# Reshaping a minibinder against a K Homology domain

We began with a 63-residue minibinder that had no well-defined way of sitting on its target, a K Homology domain-containing protein from Candidatus Altarchaeales. Nothing was measured at the bench: every structure and every change in binding was a computed prediction.

The target: MLPICNICAKTKVLCASCETKLKNEEISELDVKIAQMMYDFGKGEFGFEKAVDVGDFVVVLTQKEDIGKIIGPGGENLRKMEESVGTHIKIMGASSAEEMIYTLIFPANIVSTSRLYLADGRVIKKITINKNDVDKLKMDLHSIKKIVSNLLHTDVEIVVG

The starting design: SPPYRLYVEVRSRAEVEQFAKDNGLTIIAIVDDPDDPDFSIFIFEDSNGQEYLLNVKKKDLQQ

In silico complex, binder last:
């Protein structure tokens, strides 16, 4: 399912409901742009949950069974989206927040986990990865932290120890 | 075209095979991860010859 309605994706013009979502920051201009391209590929047959620009690339969160459809044969759809967006796109399969975090920090070893108790009553889970494994990460640590905070919307902080 | 890295969690050989089927991919090789002996790398190919990589824990493949 696309984050905007199929008519808005098809016509490239947002209805009042989708405009409200954009105004309220429930969706982003990036979500709209990717949704319109993805509609052109699949006519609404497949979609994504959310996209985030982390600086060096864009991450698109989708269902595991849709990954191949988004990428398209020979990577054709992905390359077209990358050209339009102006940067690389990494496709991430949705699962539990914990599972997605472990996928992001692979192959780093987790040294410890702990809890941070904030003054406002929130509890943040702190995951410490081995400092010697930082160079093994498949994307830089800064990008991973942005994905965790901005895309996964989870109370987890990744630190190096 | 260099292989494309997949970011997806799979927990068994059956899940890897279902993931491949759902995505129109064929498993063409399974190799040891040179950076981590606890992992295997699955190499997939789509209908147009693009290759994809997925790291899976060897422990999960014993199921």
């Amino acid at each position: 399912m696309l984050p905007i309605c199929n008519i808005c994706a098809k016509t490239k013009v947002l209805c009042a409901s989708c405009e409200t979502k954009l105004k309220n920051e429930e969706i982003s201009e990036l979500d709209v742009k990717i949704a319109q391209m993805m509609y052109d590929f699949g006519k609404g047959e497949f979609g994504f949950e959310k996209a985030v620009d982390v600086g060096d690339f864009v991450v698109v969160l989708t269902q595991k069974e849709d990954i191949g459809k988004i990428i398209g044969p020979g990577g054709e759809n992905l390359r077209k989206m990358e050209e339009s967006v102006g940067t690389h796109i990494k496709i991430m399969g949705a699962s539990s927040a914990e599972e997605m975090i472990y996928t992001l920090i692979f192959p780093a070893n987790i040294v410890s986990t702990s809890r941070l108790y904030l003054a406002d009553g929130r509890v943040i889970k702190k995951i410490t990865i081995n400092k010697n494994d930082v160079d093994k990460l498949k994307m830089d640590l800064h990008s991973i932290k942005k994905i965790v905070s901005n895309l996964l919307h989870t109370d987890v902080e990744i630190v190096v120890g | 075209s260099p292989p494309y890295r997949l970011y997806v969690e799979v927990r068994s050989r059956a899940e890897v095979e279902q993931f491949a089927k759902d995505n129109g991919l064929t498993i063409i090789a399974i190799v040891d991860d040179p950076d981590d002996p606890d992992f295997s790398i699955f190499i997939f190919e789509d209908s147009n010859g693009q290759e994809y990589l997925l790291n899976v824990k060897k422990k999960d493949l014993q199921q």

Each variant was built on the running best, initially this starting design, and only improvements were carried forward.

## 1. E9F

Once E9F was made, the binder was predicted to grip the target far more tightly. The design now settled into place, with this loop residue's ring against target Glu99, Tyr102 and Thr103 and its backbone hydrogen-bonded to target Lys64. Covering that helix surface probably helped, as did removing a negative charge near Glu99. This became the running best.

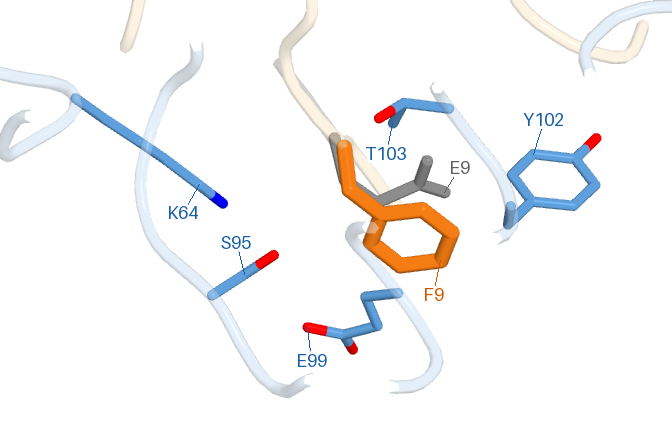
E9F is shown with the old side chain gray, the new one orange, and target residues including Glu99, Tyr102 and Thr103 blue. The close-ups each come from a single predicted structure, whose polar contacts are dashed; the text goes by what most predictions agree on, which may be fewer bonds.

## 2. Y7D

The predicted effect of Y7D was weaker binding. The loop tyrosine had rested against target Lys90, Met92 and Met139. Aspartate kept the backbone hydrogen bond to target Gly93 and formed a salt bridge with target Lys138, while binder Lys57 gained contacts elsewhere. Apparently, none of that repaid the lost packing.

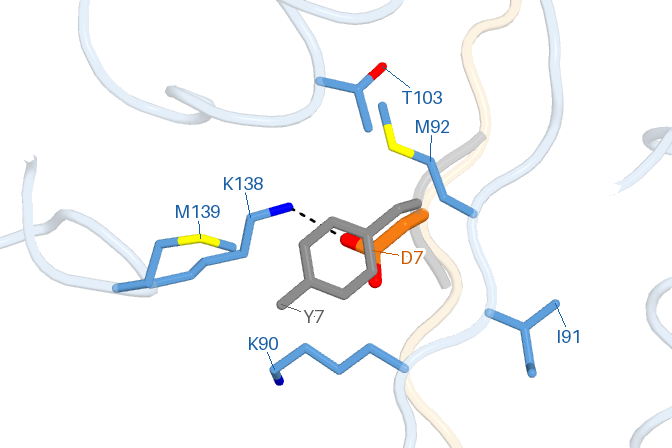
Y7D is shown with target Lys90, Met92, Lys138 and Met139.

## 3. S1Q

The S1Q variant was expected to bind on par with the running best. The binder's first residue lost its hydrogen bond to target Arg79 and found no lasting replacement, suggesting that this bond was worth little.

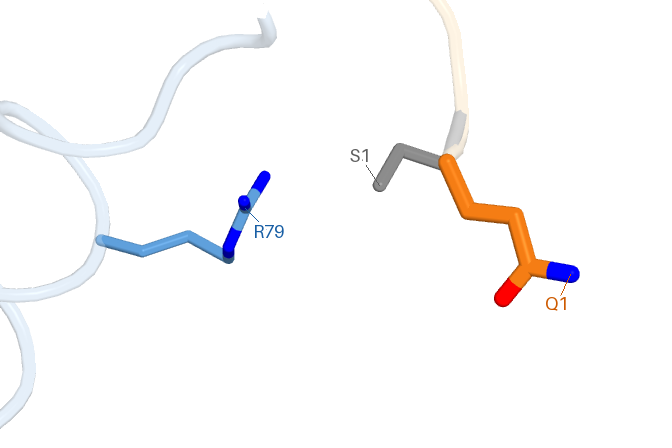
S1Q is shown with target Arg79.

## 4. D46F

What D46F did to predicted binding was reduce it. The aspartate, on the binder's second strand, had hydrogen-bonded to the backbone of target Gly74. Phenylalanine lay against target Gly68, Ile71 and Gly72 instead, and binder Asn48 and Gln50 lost touch with target Pro73 and Gly74. That glycine-rich loop seemed to prefer a small polar partner.

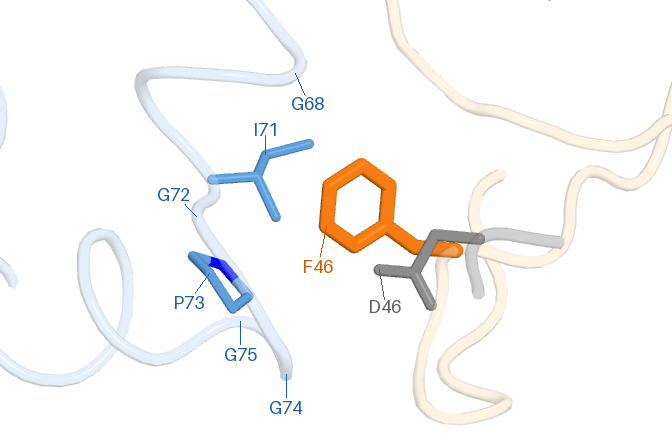
D46F is shown with target Gly68 and Ile71 through Gly75.

## 5. F9Q

The modelled interaction between the target and the F9Q variant suffered badly. Glutamine preserved the backbone bond to target Lys64 and the contact with Glu99, but no longer reached Tyr102 or Thr103. So the ring had probably done more than merely displace a charge.

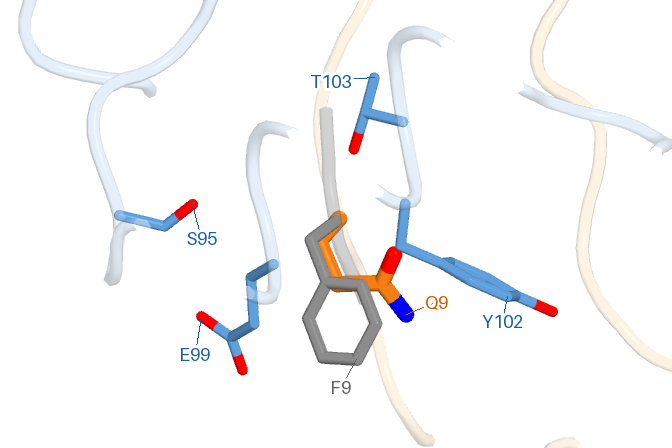
F9Q is shown with target Glu99, Tyr102 and Thr103.

## 6. S1Y+Q50T

Against the target, S1Y+Q50T was predicted to perform worse than the running best. At the binder's tip, tyrosine leaned on target Arg79 where serine had made a hydrogen bond. On the third strand, threonine touched target Gly74 as glutamine had. These contacts did not reveal which mutation was responsible.

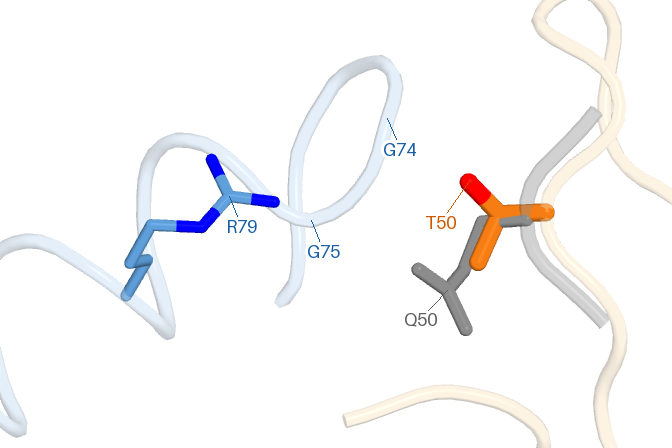
Q50T is shown with target Gly74, Gly75 and Arg79.

## 7. F9L+D22L

With F9L+D22L in place, the computed grip was far looser. Binder Leu22, on the first helix, met target Glu65 as the aspartate had, but binder Leu9 lost target Tyr102 and Thr103. That resembled F9Q and pointed toward the missing ring, although neither mutation was tried alone.

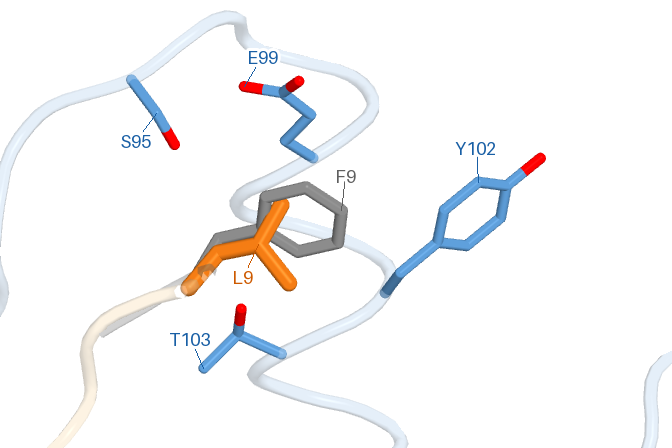
F9L is shown with target Glu99, Tyr102 and Thr103.

## 8. F9P

The predicted effect of F9P was much weaker binding, and the binder could no longer be placed reliably. Proline removed the aromatic ring, and its constrained backbone, lacking an amide hydrogen, may also have disturbed the loop's bond to target Lys64.

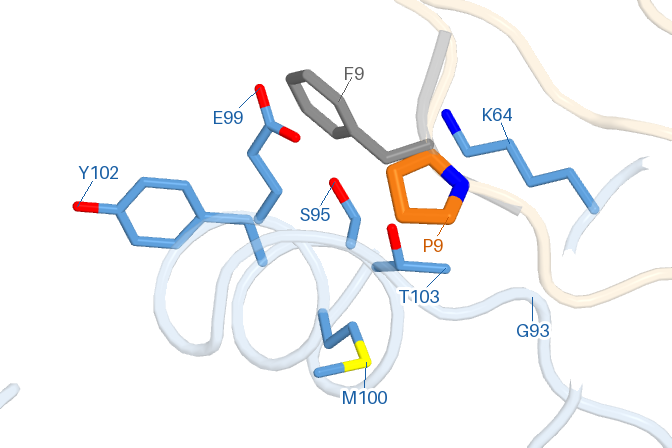
F9P is shown with target Lys64, Glu99, Tyr102 and Thr103.

## 9. N55K

The N55K variant was expected to bind about as well as the running best. Either side chain reached from the binder's third strand to target Phe106. New contacts elsewhere, including a hydrogen bond from binder Asp60 to target Tyr102, brought no evident advantage.

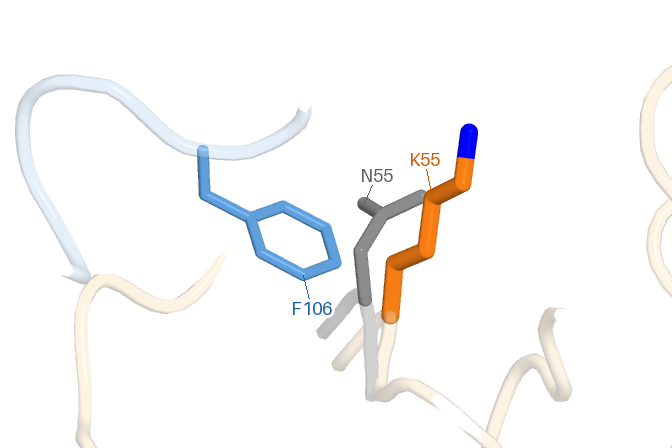
N55K is shown with target Phe106.

## 10. F9N

What F9N did to modelled binding was cut it sharply. Like glutamine, asparagine held on to target Lys64 and Glu99 while letting go of Tyr102 and Thr103. Again, the backbone bond seemed insufficient without a broad side chain over the target helix.

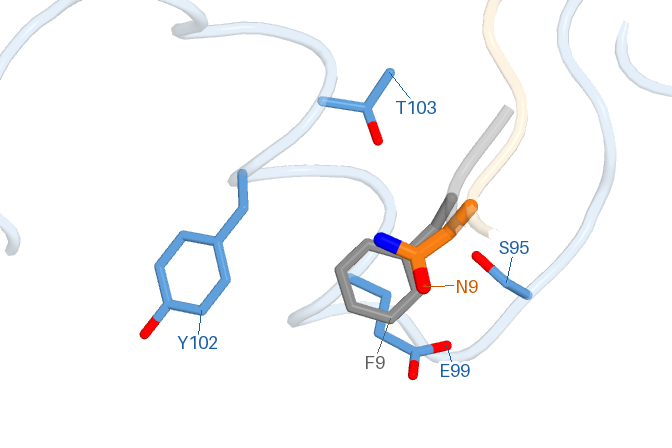
F9N is shown with target Glu99, Tyr102 and Thr103.

## 11. Y7W

The predicted interaction was essentially unaffected by Y7W. Tryptophan retained the tyrosine's contacts and also reached target Phe57, Val59, Thr103 and Leu104. This largely hydrophobic patch apparently accepted either aromatic residue, but touching more of it earned nothing, so the tyrosine stayed.

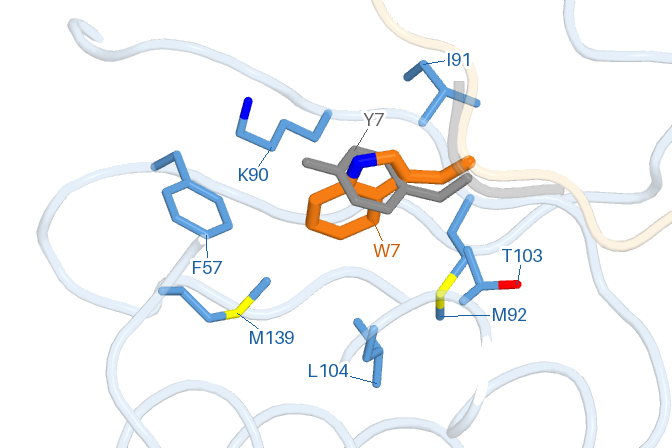
Y7W is shown with target Phe57, Lys90, Met92, Leu104 and Met139.

## 12. E51L

Against the target, E51L was computed to perform on par with the running best. Neither residue at this third-strand position engaged the target consistently. The salt bridge between binder Arg11 and target Glu99 disappeared, hinting that it was dispensable.

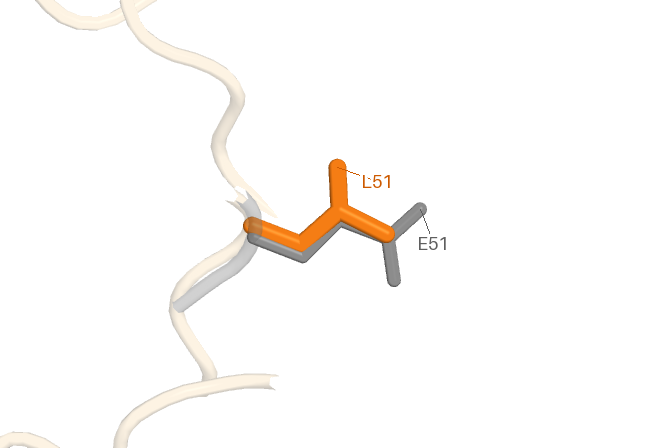
E51L is shown with no target residue near enough to draw.

## 13. L6M+N23R

Once L6M+N23R was made, the binder was predicted to hold on far more loosely, and its placement became uncertain. Its loop residue Leu6 had only grazed target Ile67 and Ile71, whereas its helix residue Asn23 had hydrogen-bonded to the target backbone at Lys64, Ile67 and Gly68. A long arginine plausibly spoiled that close fit, but the methionine could have contributed.

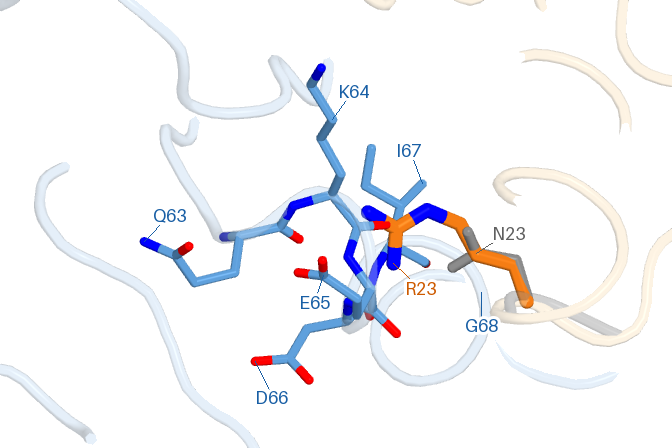
N23R, overlaid on the earlier design's pose, is shown with target Gln63 through Gly68.

## 14. V8D

The computed effect of V8D was far weaker binding. The loop valine had nestled against target Lys64, and with aspartate no dependable arrangement emerged. You might have expected an acid to suit a lysine, but the cost of partly burying a charge may have dominated.

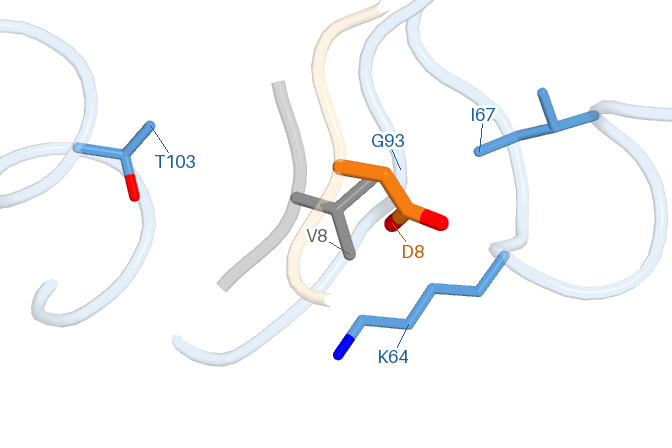
V8D is shown with target Lys64, Ile67, Gly93 and Thr103.

## 15. V8Q

The V8Q variant was predicted to show weaker binding than the running best. Glutamine touched target Lys64 and Gly93, but neighbouring binder Phe9 lost its backbone bond to Lys64. Taken with the more damaging aspartate, this suggested a site suited to something compact and nonpolar.

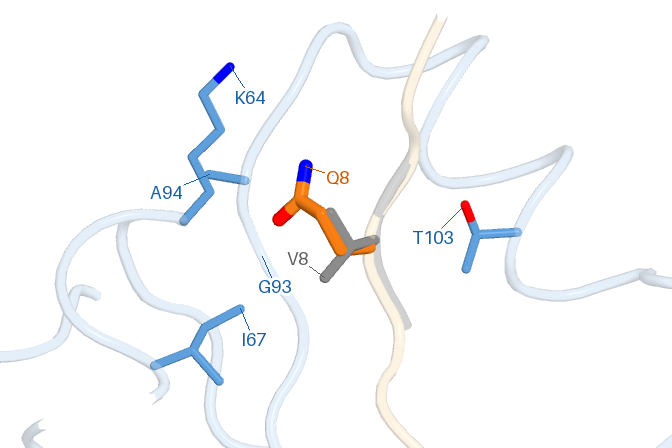
V8Q is shown with target Lys64, Ile67 and Gly93.

## 16. L25W

What L25W did to predicted binding was improve it greatly. The loop leucine had made no persistent contact, whereas tryptophan reached target Ile67 and Gly68. A glycine leaves a helix surface open, which probably gave the flat ring room to lie close. Binder Phe19 also gained target Lys64, and binder Asp46 gained target Pro73, although binder Phe9 slipped off target Tyr102. This became the running best.

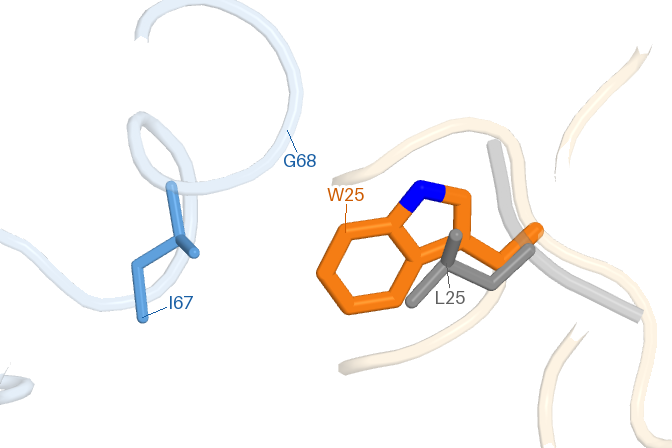
L25W is shown with target Ile67 and Gly68.

## 17. F19D

The computed interaction suffered severely with F19D. The phenylalanine, on the binder's first helix, had covered target Lys64 and Ile67, and the variant had no settled position. As with V8D, exchanging nonpolar packing for a charge near Lys64 was the probable cause.

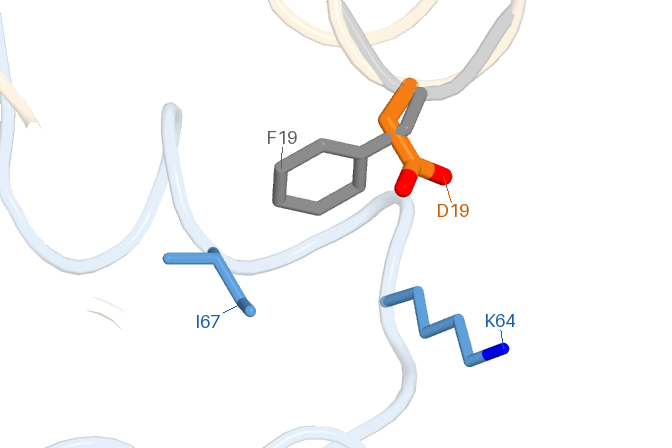
F19D, overlaid on the earlier design's pose, is shown with target Lys64 and Ile67.

## 18. F42V+N48A

Against the target, F42V+N48A was predicted to perform better than the running best. Binder position 42, on the second strand, had no stable target contact before or after, and loop position 48 touched target Pro73 either way. Binder Asp36 lost its contact with target Pro107. The contacts did not explain the gain, and neither mutation could be credited alone. Both were carried forward.

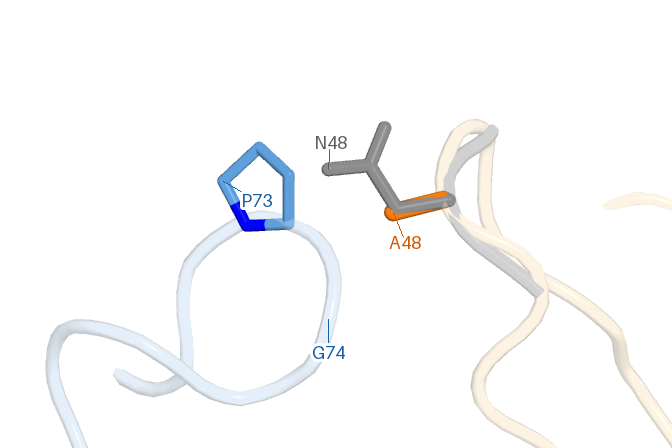
N48A is shown with target Pro73 and Gly74.

## 19. F9Y

With F9Y made, the binder was expected to grip about as tightly as the running best. Tyrosine kept the backbone bond to target Lys64 and lay across Glu99, Tyr102 and Thr103, just as phenylalanine did in that design. The hydroxyl seemed to add nothing, so phenylalanine stayed.

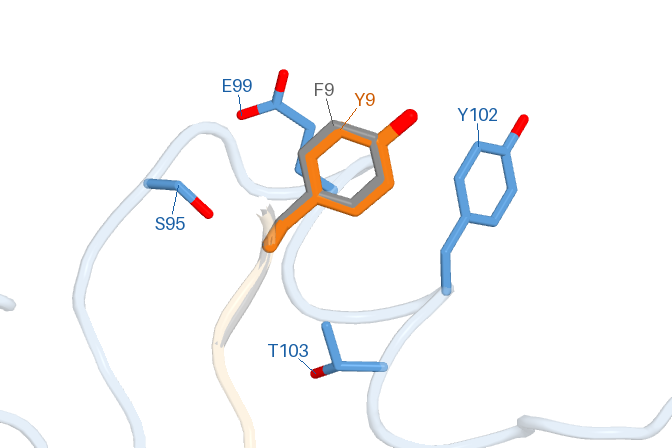
F9Y is shown with target Glu99, Tyr102 and Thr103.

## What the target wanted

The best design overall was variant 18, carrying E9F+L25W+F42V+N48A, and it was predicted to bind far better than the start.

Its sequence: SPPYRLYVFVRSRAEVEQFAKDNGWTIIAIVDDPDDPDFSIVIFEDSAGQEYLLNVKKKDLQQ

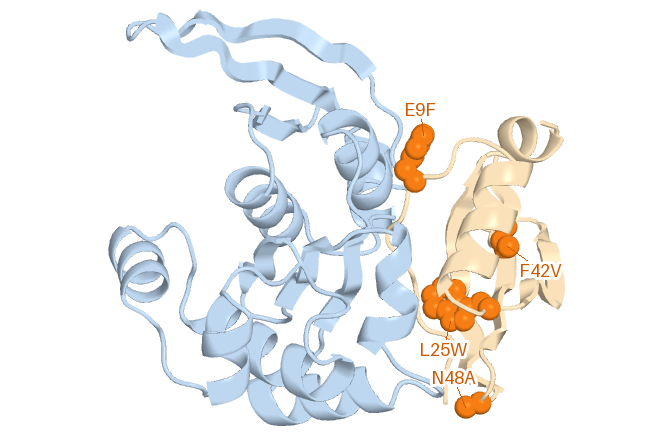
The final complex is shown with the target pale blue, the binder pale orange, and side chains that differ from the start as orange spheres.

Above all, the predictions favored aromatic rings against the target's helices: phenylalanine or tyrosine at binder position 9, over target Glu99, Tyr102 and Thr103, and tryptophan at binder position 25, over target Ile67 and Gly68. They also favored tyrosine or tryptophan at binder position 7, beside the target's methionines, and keeping binder Val8 and Phe19 against target Lys64.

Where the target offered backbone, short polar side chains appeared to suit it: binder Asp46 and, less certainly, Asn23. Binder Val42 and Ala48 were favored as a pair, while positions 1, 51 and 55 each tolerated a substitution.

The changes to avoid, by these predictions, were a nonaromatic residue at binder position 9, aspartate at 7, 8 or 19, glutamine at 8, and a bulky ring at 46. Even beside a target lysine, nonpolar packing was favored over an opposite charge.